# Mutations in an antibody Fv modelled against a YbbR-like protein

Target, a YbbR-like protein from Desulfobacterales (possibly a single domain of it): MLQGNLQKFADIRPKRIILRGSPGQTIKAQVEITPRIKYPFKIISAMATQRKYIKFSIADAKKSNSGSYVLTVENLKKEIGRYNDVIYLKTDSKLRPAIPIYVIGNILSIPSNREK

Starting Fv: VH: DVQLQESGPGLVKPSQSLSLTCTVTGYSDNDAYLSNWIRQFPGNELEWMGYIVSAGLISYNPSLKSRISITRDTSKNQFFLQLNPVTTEDTATYYCARLPILEEILAYWGQGTLVTVSA VL: DIKMTQSPSLMSASPGEKVTMTCSASSSVEYVYWYQQKPRSSPKPWIYLTNKLASGVPARFSGSGSGTSYSLTISSMEAEDAATYYCQQWSEGVFTFGAGTKLEIK

Structure prediction before any mutation:
């Protein structure tokens, strides 16, 4: 329902951030946000609601002339475990002033078959 | 304009469950917010209890995590607090409050409801 | 958990005096938020994102600070400013309030 409504205003690929890896690895993921031509908007700022296990940045997608943005999210969790967060993109759109981007973290042990 | 109103029993016995409802009325264009429960003890200390994000994610005060549940019914514009079990130390004025994401501050508060926990 | 310590717990000021109260965080926070509360009323949003005034707040109020040290200042005390002021932080999915500073008019 929310994703269907967002599809009218922006193309978001992938639809969520999944941060999967092991402790000690650098774990990053990206989503690209492209406003639909019919509903142009700019992203003004962003904030995460949990603010615990992630850091993030957002930048214009400089290789694109469509007004796209790239949100890059990095895991900060140092131990095995799972977490969720939501990053809200604050926009200048009166129709969609805040866009949620769901984040799932899944920090796992190193597979045992790495022993040789 | 957004208005919040708490409702529920004002008296609860120790070891039982406290259940409160927050009813949200009024017009808002903003669909990105946190719905919060906050209580104020005798002596005026404020304690944040938890929120539910409009996107569905929940966060609880770690000190309450074993006893608290926050849920919602979006069709009725309501969200709920359950605290179980309670002791006399849970006697407080309970507020519901809304944090619009754009402002990042608890902008709208209910009037508060006193809950007394006594035998 | 980040603890918020407000100082002083109680203070008085005469009309026209400059008032400053402080809020210290046990570890670094990005922003602090302030609320005003008068007797028998709910807290009101007062200062957000450390230094931005909420709607309807008089220009004599200001907020400042960074890291672990924050303050609320009234440039010239007025009688209607007598209230309790709470600071609050939001990090790690948790809100934490200070214990409040009660400000009285002399």
């Amino acid at each position: 329902m929310l994703q269907g409504n967002l599809q009218k205003f922006a193309d978001i690929r992938p639809k969520r951030i999944i941060l999967r890896g092991s402790p000690g690895q650098t774990i990053k993921a990206q989503v690209e946000i492209t406003p639909r031509i019919k509903y142009p908007f700019k992203i003004i700022s962003a904030m995460a609601t949990q603010r615990k296990y992630i850091k993030f940045s957002i930048a214009d997608a400089k290789k694109s002339n469509s007004g796209s943005y790239v949100l890059t999210v990095e895991n900060l969790k140092k131990e095995i475990g799972r977490y969720n967060d939501v990053i809200y993109l604050k926009t200048d759109s009166k129709l969609r002033p805040a866009i949620p981007i769901y984040v799932i973290g899944n920090i796992l042990s190193i597979p045992s078959n790495r022993e040789k | 304009d957004v208005q919040l109103q708490e409702s529920g029993p004002g008296l609860v016995k120790p070891s039982q469950s406290l259940s409160l409802t927050c009813t949200v009325t009024g017009y808002s264009d903003n669909d990105a917010y946190l719905s919060n429960w906050i209580r104020q003890f005798p002596g005026n200390e404020l304690e944040w209890m938890g929120y539910i994000v409009s996107a569905g994610l929940i966060s609880y005060n770690p000190s309450l995590k074993s006893r608290i549940s926050i849920t919602r019914d979006t069709s009725k514009n309501q969200f709920f607090l359950q605290l179980n079990p309670v002791t006399t130390e849970d006697t407080a004025t309970y507020y519901c409050a809304r944090l619009p994401i754009l402002e990042e501050i608890l902008a709208y508060w209910g009037q508060g409801t006193l809950v007394t926990v006594s035998a | 958990d980040i603890k918020m310590t407000q100082s002083p717990s109680l203070m008085s000021a005469s009309p026209g005096e400059k008032v400053t109260m402080t809020c210290s965080a046990s570890s670094s926070v990005e922003y602090v938020y302030w609320y005003q509360q008068k007797p028998r009323s709910s807290p009101k949003p007062w200062i957000y994102l450390t230094n931005k005034l909420a709607s309807g707040v008089p220009a004599r109020f200001s907020g400042s600070g960074s890291g672990t040290s924050y303050s609320l200042t009234i440039s010239s005390m007025e009688a209607e400013d007598a209230a309790t002021y709470y600071c609050q932080q939001w990090s790690e999915g948790v809100f934490t309030f200070g214990a409040g500073t009660k400000l009285e008019i002399k």

Structures and binding outcomes here all come from computation, and none has been measured. Numbering is sequential along each chain and follows no antibody convention. Binder residues are marked VH or VL.

The site on the target combines strand residues, including Met47, Val86, Tyr88 and Lys90, with loops at Thr49 to Lys52 and around Arg96. In the starting complex, VH Val53 of CDR-H2 rests against target Thr49 and Tyr88, VH Ser54 hydrogen-bonds to that tyrosine, and VH Leu57 covers target Gln50 and Asn84 to Val86. VH Ile101 and Leu102 supply nonpolar contacts from CDR-H3. Salt bridges join VH Asp31 to target Arg96, and VH Glu104 to target Arg51 and Lys90. CDR-L3 meets the target between Met47 and Arg51 through VL Trp90, Glu92 and Gly93.

Each mutant is built on and compared with the template, the best design up to that point.

## VH Val53 to Thr

Replacing VH Val53 with Thr gives a mutant that ranks worse than the starting Fv. Valine lies against target Thr49 and Tyr88, whereas threonine holds no stable contact, and VH Ala55 loses target Tyr102. Exchanging a methyl for a hydroxyl probably weakens nonpolar packing in this template.

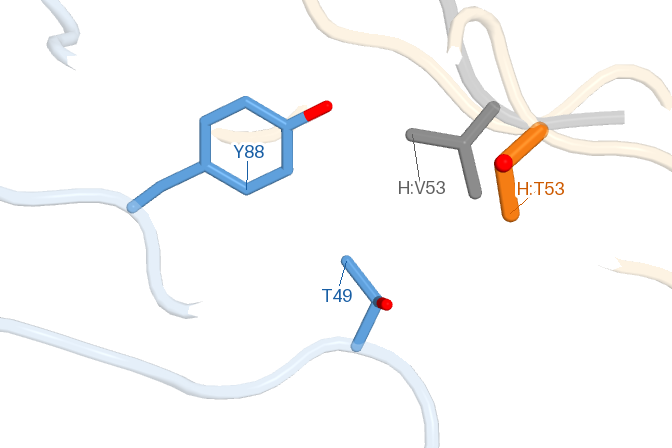
VH Val53 to Thr beside target Thr49 and Tyr88, with the old side chain gray, the new one orange and target residues blue. The close-ups each come from a single predicted structure, whose polar contacts are dashed; the text counts only contacts that most of the models share.

## VL Trp90 to Leu

The mutation of VL Trp90 to Leu is a large predicted loss. Tryptophan spans target Met47 and Thr49, and its backbone hydrogen-bonds to target Arg51. Leucine only packs against that arginine, although VH Leu34 now reaches target Thr49. A small aliphatic side chain seems unable to replace the broad indole surface.

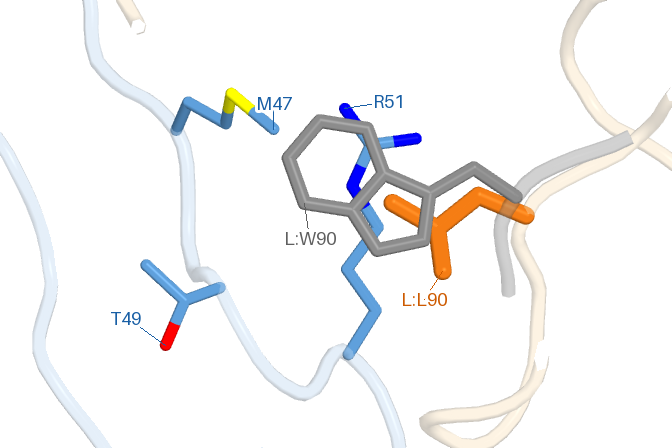
VL Trp90 to Leu, with target Met47, Thr49 and Arg51.

## VH Val53 to Tyr

With VH Val53 changed to Tyr, the design scores far below the template. Valine's packing against target Thr49 and Tyr88 gives way to a pose too uncertain for contacts to be assigned. The ring may be too bulky for the available space.

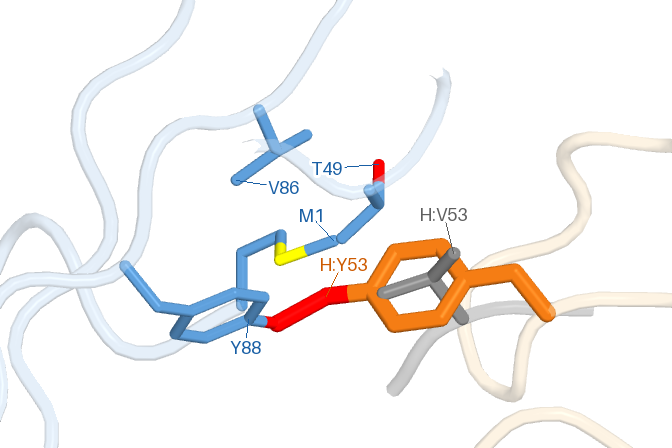
VH Val53 to Tyr among target Met1, Thr49, Val86 and Tyr88.

## VH Ser59 to Asp

Changing VH Ser59 to Asp is computed to be strongly unfavorable. This CDR-H2 serine only grazes target Gln50, while aspartate hydrogen-bonds to it, so the contacts do not explain the loss. One possibility is that partly removing the carboxylate from water costs more than a bond to a neutral partner repays.

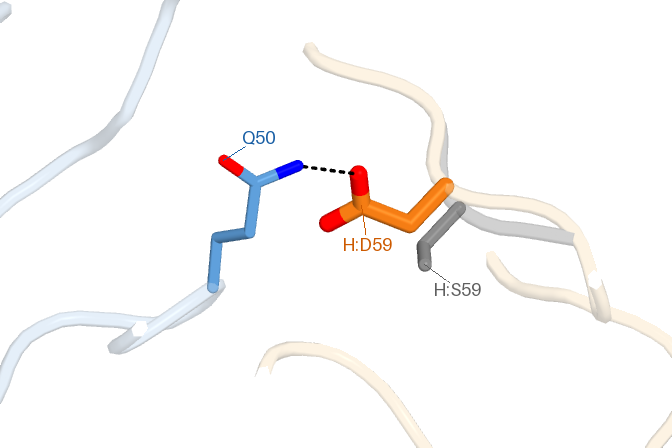
VH Ser59 to Asp next to target Gln50.

## VL Phe95 to Lys

The VL Phe95 to Lys mutant ranks about level with the template and is not kept. Neither side chain at this CDR-L3 position engages the target consistently. A hydrogen bond appears between the VH Ile58 backbone and target Gln50, without evident benefit.

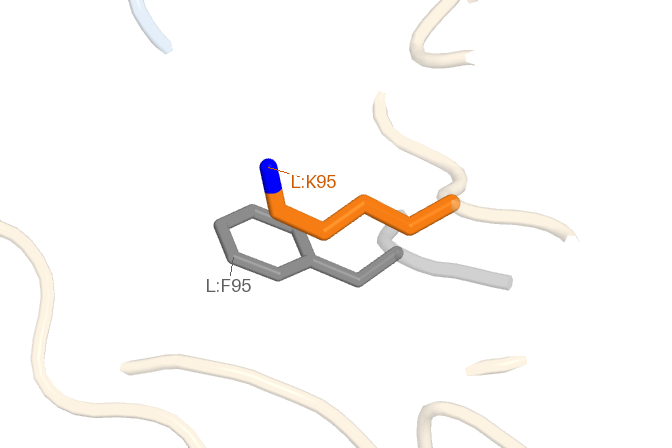
VL Phe95 to Lys, with no target residue near enough to draw.

## VL Trp90 to Tyr

The modelled interface deteriorates when VL Trp90 becomes Tyr. Tyrosine keeps the contact with target Met47 and hydrogen-bonds to the target Thr49 backbone, but gives up the packing against that threonine and the backbone bond to target Arg51. The loss is milder than with leucine, suggesting that a smaller aromatic ring does part of the indole's work.

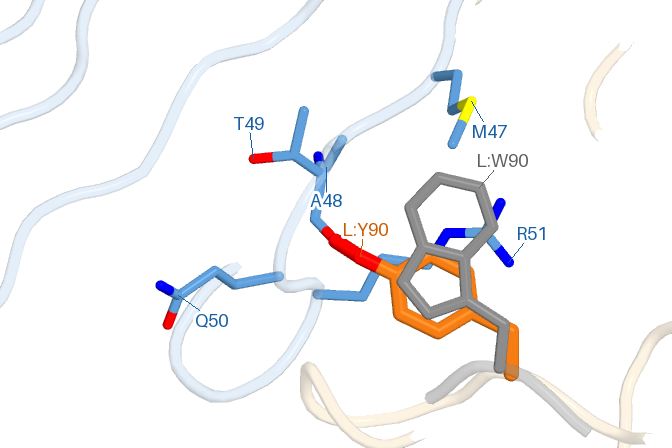
VL Trp90 to Tyr along the target segment from Met47 to Arg51.

## VH Pro100 to Ser

The mutation of VH Pro100 to Ser is a predicted gain, and this mutant becomes the template. Neither residue has a lasting contact with the target. Target Tyr88 actually loses its packing with VH Val53 and its hydrogen bond with VH Ser54, so the contacts leave the gain unexplained. Removing proline's backbone constraint may let CDR-H3 settle more favorably.

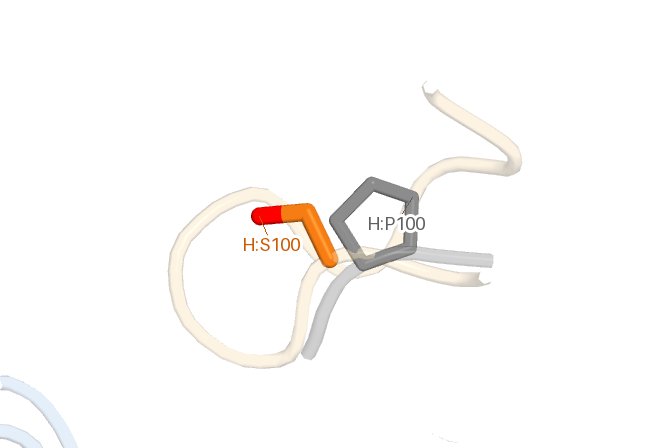
VH Pro100 to Ser, with no target residue within drawing range.

## VL Glu92 to Asp

Shortening VL Glu92 to Asp leaves the ranking essentially unchanged, and the template retains glutamate. Both residues form a main-chain hydrogen bond with the backbone of target Gln50, and aspartate also touches target Lys52. A bond between backbones plausibly depends little on the length of the acidic side chain.

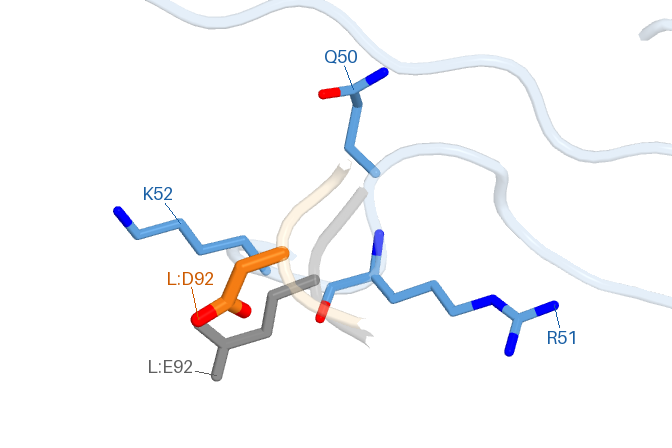
VL Glu92 to Asp, with target Gln50, Arg51 and Lys52.

## VH Val53 to Tyr, revisited

On the template carrying VH Ser100, the VH Val53 to Tyr mutant again ranks far worse. Valine here only brushes target Val86 and Tyr88, while tyrosine packs against target Tyr88 and Pro100. However, VH Tyr51 loses its hydrogen bond to target Gln50, and VH Ala55 parts from target Tyr102. The large ring appears to make its contacts at the expense of its CDR-H2 neighbors.

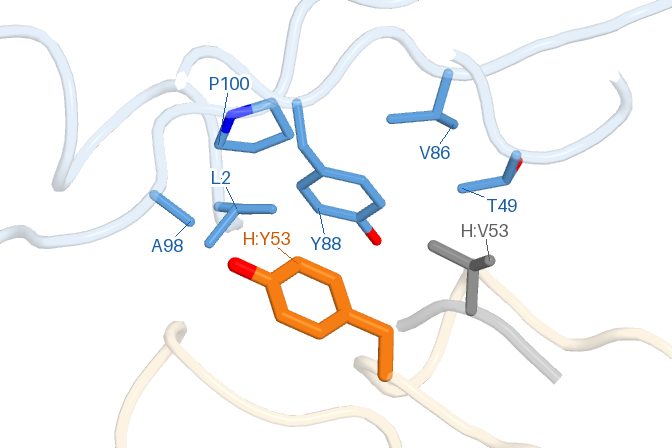
VH Val53 to Tyr, with target Leu2, Thr49, Val86, Tyr88, Ala98 and Pro100.

## VH Ser59 to Gln

Replacing VH Ser59 with Gln is computed to be roughly neutral, so serine stays. A marginal contact with target Gln50 becomes a hydrogen bond, but VH Tyr51 loses its bonds to target Gln50 and the Thr49 backbone, and VH Leu57 leaves target Asp85. These changes may cancel. Aspartate bonds to the same partner and fares much worse, which points to its charge, although the templates differ.

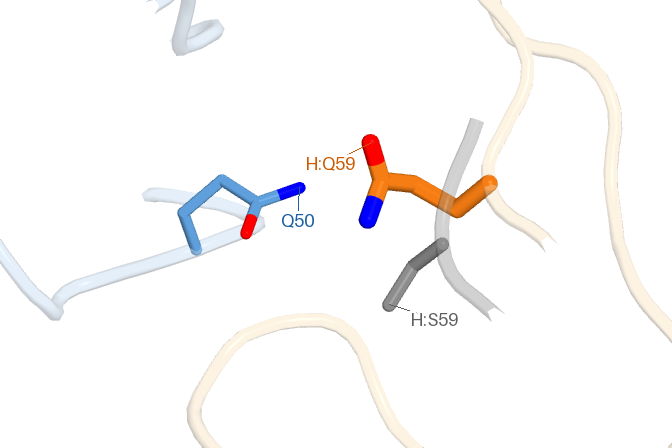
VH Ser59 to Gln beside target Gln50.

## VL Trp90 to Phe

The VL Trp90 to Phe mutant scores below the template. Phenylalanine retains target Met47 and gains packing and a backbone bond with target Arg51, but lacks tryptophan's packing and hydrogen bond at target Thr49. VH Val53 picks up that threonine, while VH Tyr51 and VL Glu92 lose their bonds to target Gln50. As with leucine and tyrosine, a smaller side chain seems to fit this segment less well.

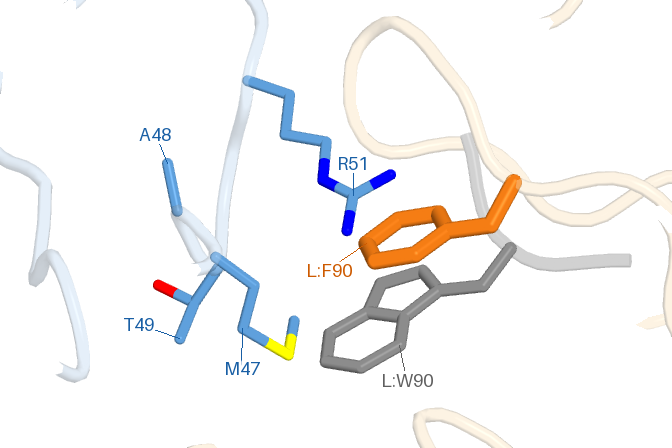
VL Trp90 to Phe, with target Met47, Ala48, Thr49 and Arg51.

## VL Gly93 to Val

Changing VL Gly93 to Val brings a predicted loss. Valine preserves the main-chain bond to target Gln50 and adds packing there. Contacts also form between VH Val53 and target Tyr88, VH Ser59 and target Gln50, and the VL Trp90 backbone and target Arg51. Against these additions, VL Glu92 loses its backbone bond to target Gln50. Glycine may allow a loop conformation that a branched residue strains.

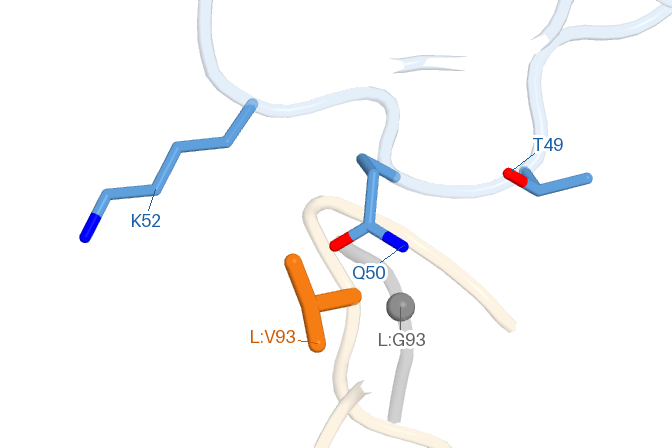
VL Gly93 to Val near target Thr49, Gln50 and Lys52.

## VH Val53 to Thr, revisited

In the presence of VH Ser100, changing VH Val53 to Thr improves the modelled interface, and the mutation joins the template. Like valine, threonine lightly touches target Val86 and Tyr88, and it also skims target Thr49. The clearer change is at VH Ser54, which gains backbone and side-chain hydrogen bonds to target Tyr88.

The same mutation is unfavorable in the starting Fv. A likely explanation is that valine has useful packing to lose there, whereas with VH Ser100 that packing has already faded and threonine can help position its neighbor.

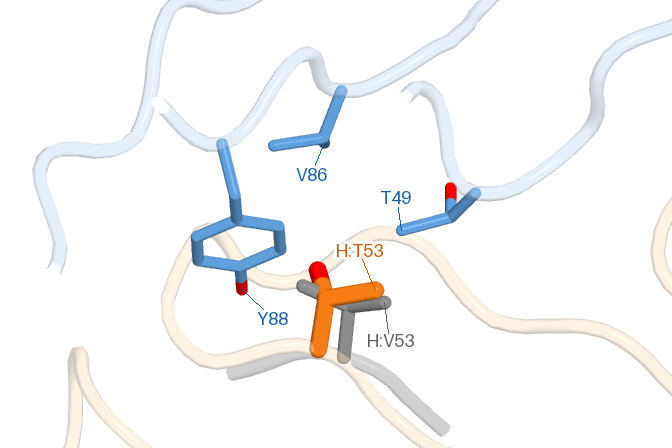
VH Val53 to Thr, with target Thr49, Val86 and Tyr88.

## VH Leu34 to Asn

When VH Leu34 becomes Asn, the modelled interface deteriorates sharply. This CDR-H1 leucine sits against target Tyr88, whereas asparagine scarcely reaches target Thr49, and the binder shifts on the target. VH Ala32 takes up contact with target Tyr88, but the VH Ser54 backbone bond to it disappears. Also lost are the salt bridge from VH Asp29 to target Arg96 and the packing of VH Asp31 against target Pro100. Leucine's hydrophobic contact probably helps to orient VH.

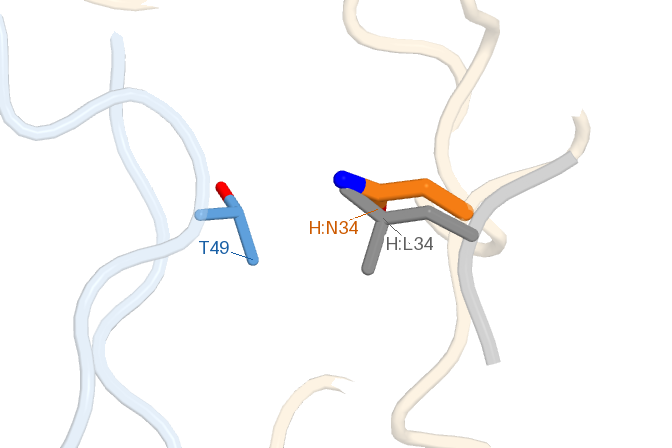
VH Leu34 to Asn near target Thr49, with the old binder superimposed on the new pose.

## VH Thr53 to Ile

Mutating VH Thr53 to Ile is computed to be unfavorable. Isoleucine replaces threonine's glancing contacts with firmer packing against target Val86. However, VH Ser54 loses its hydrogen bonds to target Tyr88, and VH Tyr51 its bond to the target Thr49 backbone. As with tyrosine, extra bulk here seems to disturb the surrounding polar contacts.

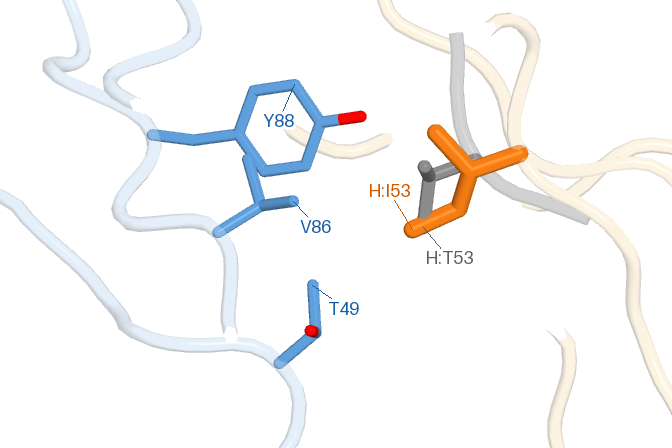
VH Thr53 to Ile among target Thr49, Val86 and Tyr88.

## VH Ile101 to Val

Trimming VH Ile101 to Val yields a mutant that ranks worse. Both residues pack against target Tyr88 and Ala98 and bond through their backbone to target Lys90. The losses lie in CDR-H2, where the VH Ser54 backbone releases target Tyr88 and VH Leu57 leaves target Gln50. The missing carbon may therefore matter indirectly, through the seating of the neighboring loop.

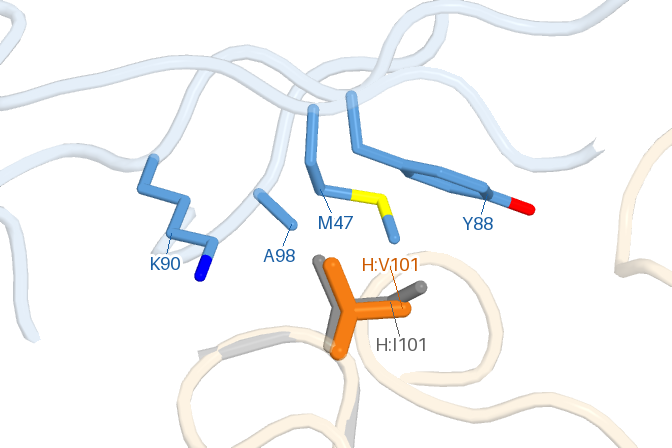
VH Ile101 to Val, with target Met47, Tyr88, Lys90 and Ala98.

## VH Ser54 to Val

The VH Ser54 to Val mutant scores far below the template. Serine's backbone and side-chain bonds to target Tyr88 are exchanged for a nonpolar contact with target Leu2. VH Asn30 gains target Pro97, but VH Asp29, Leu34 and Tyr51 lose interactions with target Arg96, Tyr88 and Thr49, respectively. The spread of these losses suggests that the small, hydrogen-bonding serine helps to hold both CDR-H1 and CDR-H2 against the site.

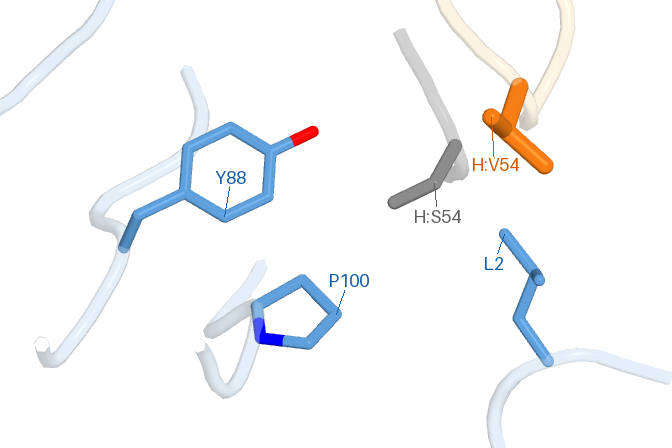
VH Ser54 to Val, with target Leu2, Tyr88 and Pro100.

## The final design and the preferences of the site

The best design carries VH Pro100 to Ser and VH Val53 to Thr. It ranks far better than the starting Fv, and its interface is predicted with confidence.

Final Fv: VH: DVQLQESGPGLVKPSQSLSLTCTVTGYSDNDAYLSNWIRQFPGNELEWMGYITSAGLISYNPSLKSRISITRDTSKNQFFLQLNPVTTEDTATYYCARLSILEEILAYWGQGTLVTVSA VL: DIKMTQSPSLMSASPGEKVTMTCSASSSVEYVYWYQQKPRSSPKPWIYLTNKLASGVPARFSGSGSGTSYSLTISSMEAEDAATYYCQQWSEGVFTFGAGTKLEIK

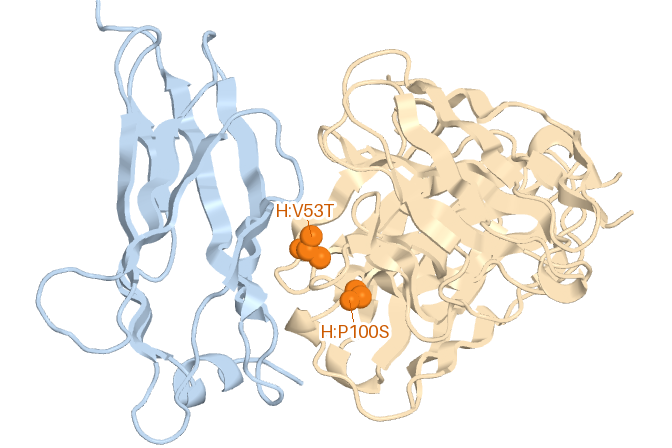
The whole final complex, with the target pale blue, the binder pale orange and the mutated side chains, VH Thr53 and Ser100, as orange spheres.

The predictions favor a binder that surrounds target Tyr88 with hydrophobic side chains at VH Leu34 and Ile101 and a small hydrogen-bonding one at VH Ser54. Along target Met47 to Arg51, they favor the full indole of VL Trp90, glycine at VL 93, and backbone pairing of CDR-L3 with target Gln50. Serine is preferred to proline at VH 100, and threonine at VH 53 is favored only in the template carrying that serine.

Other parts of the modelled interface are untested by mutation. VH Asp29 and Asp31 pair with target Arg96, and VH Glu104 with target Arg51 and Lys90. VH Tyr51 hydrogen-bonds to target Thr49 and Gln50, while VH Ala55, Leu57 and Leu102 provide nonpolar packing.

Aspartate at VL 92, lysine at VL 95 and glutamine at VH 59 are tolerated without predicted benefit. The predictions disfavor bulk at VH 53, a carboxylate at VH 59, polar asparagine at VH 34, valine at VH 54 or VL 93, and smaller side chains at VL 90 or VH 101. Overall, they favor preserving the hydrogen bonds around target Tyr88 and Gln50 over adding contacts that displace them.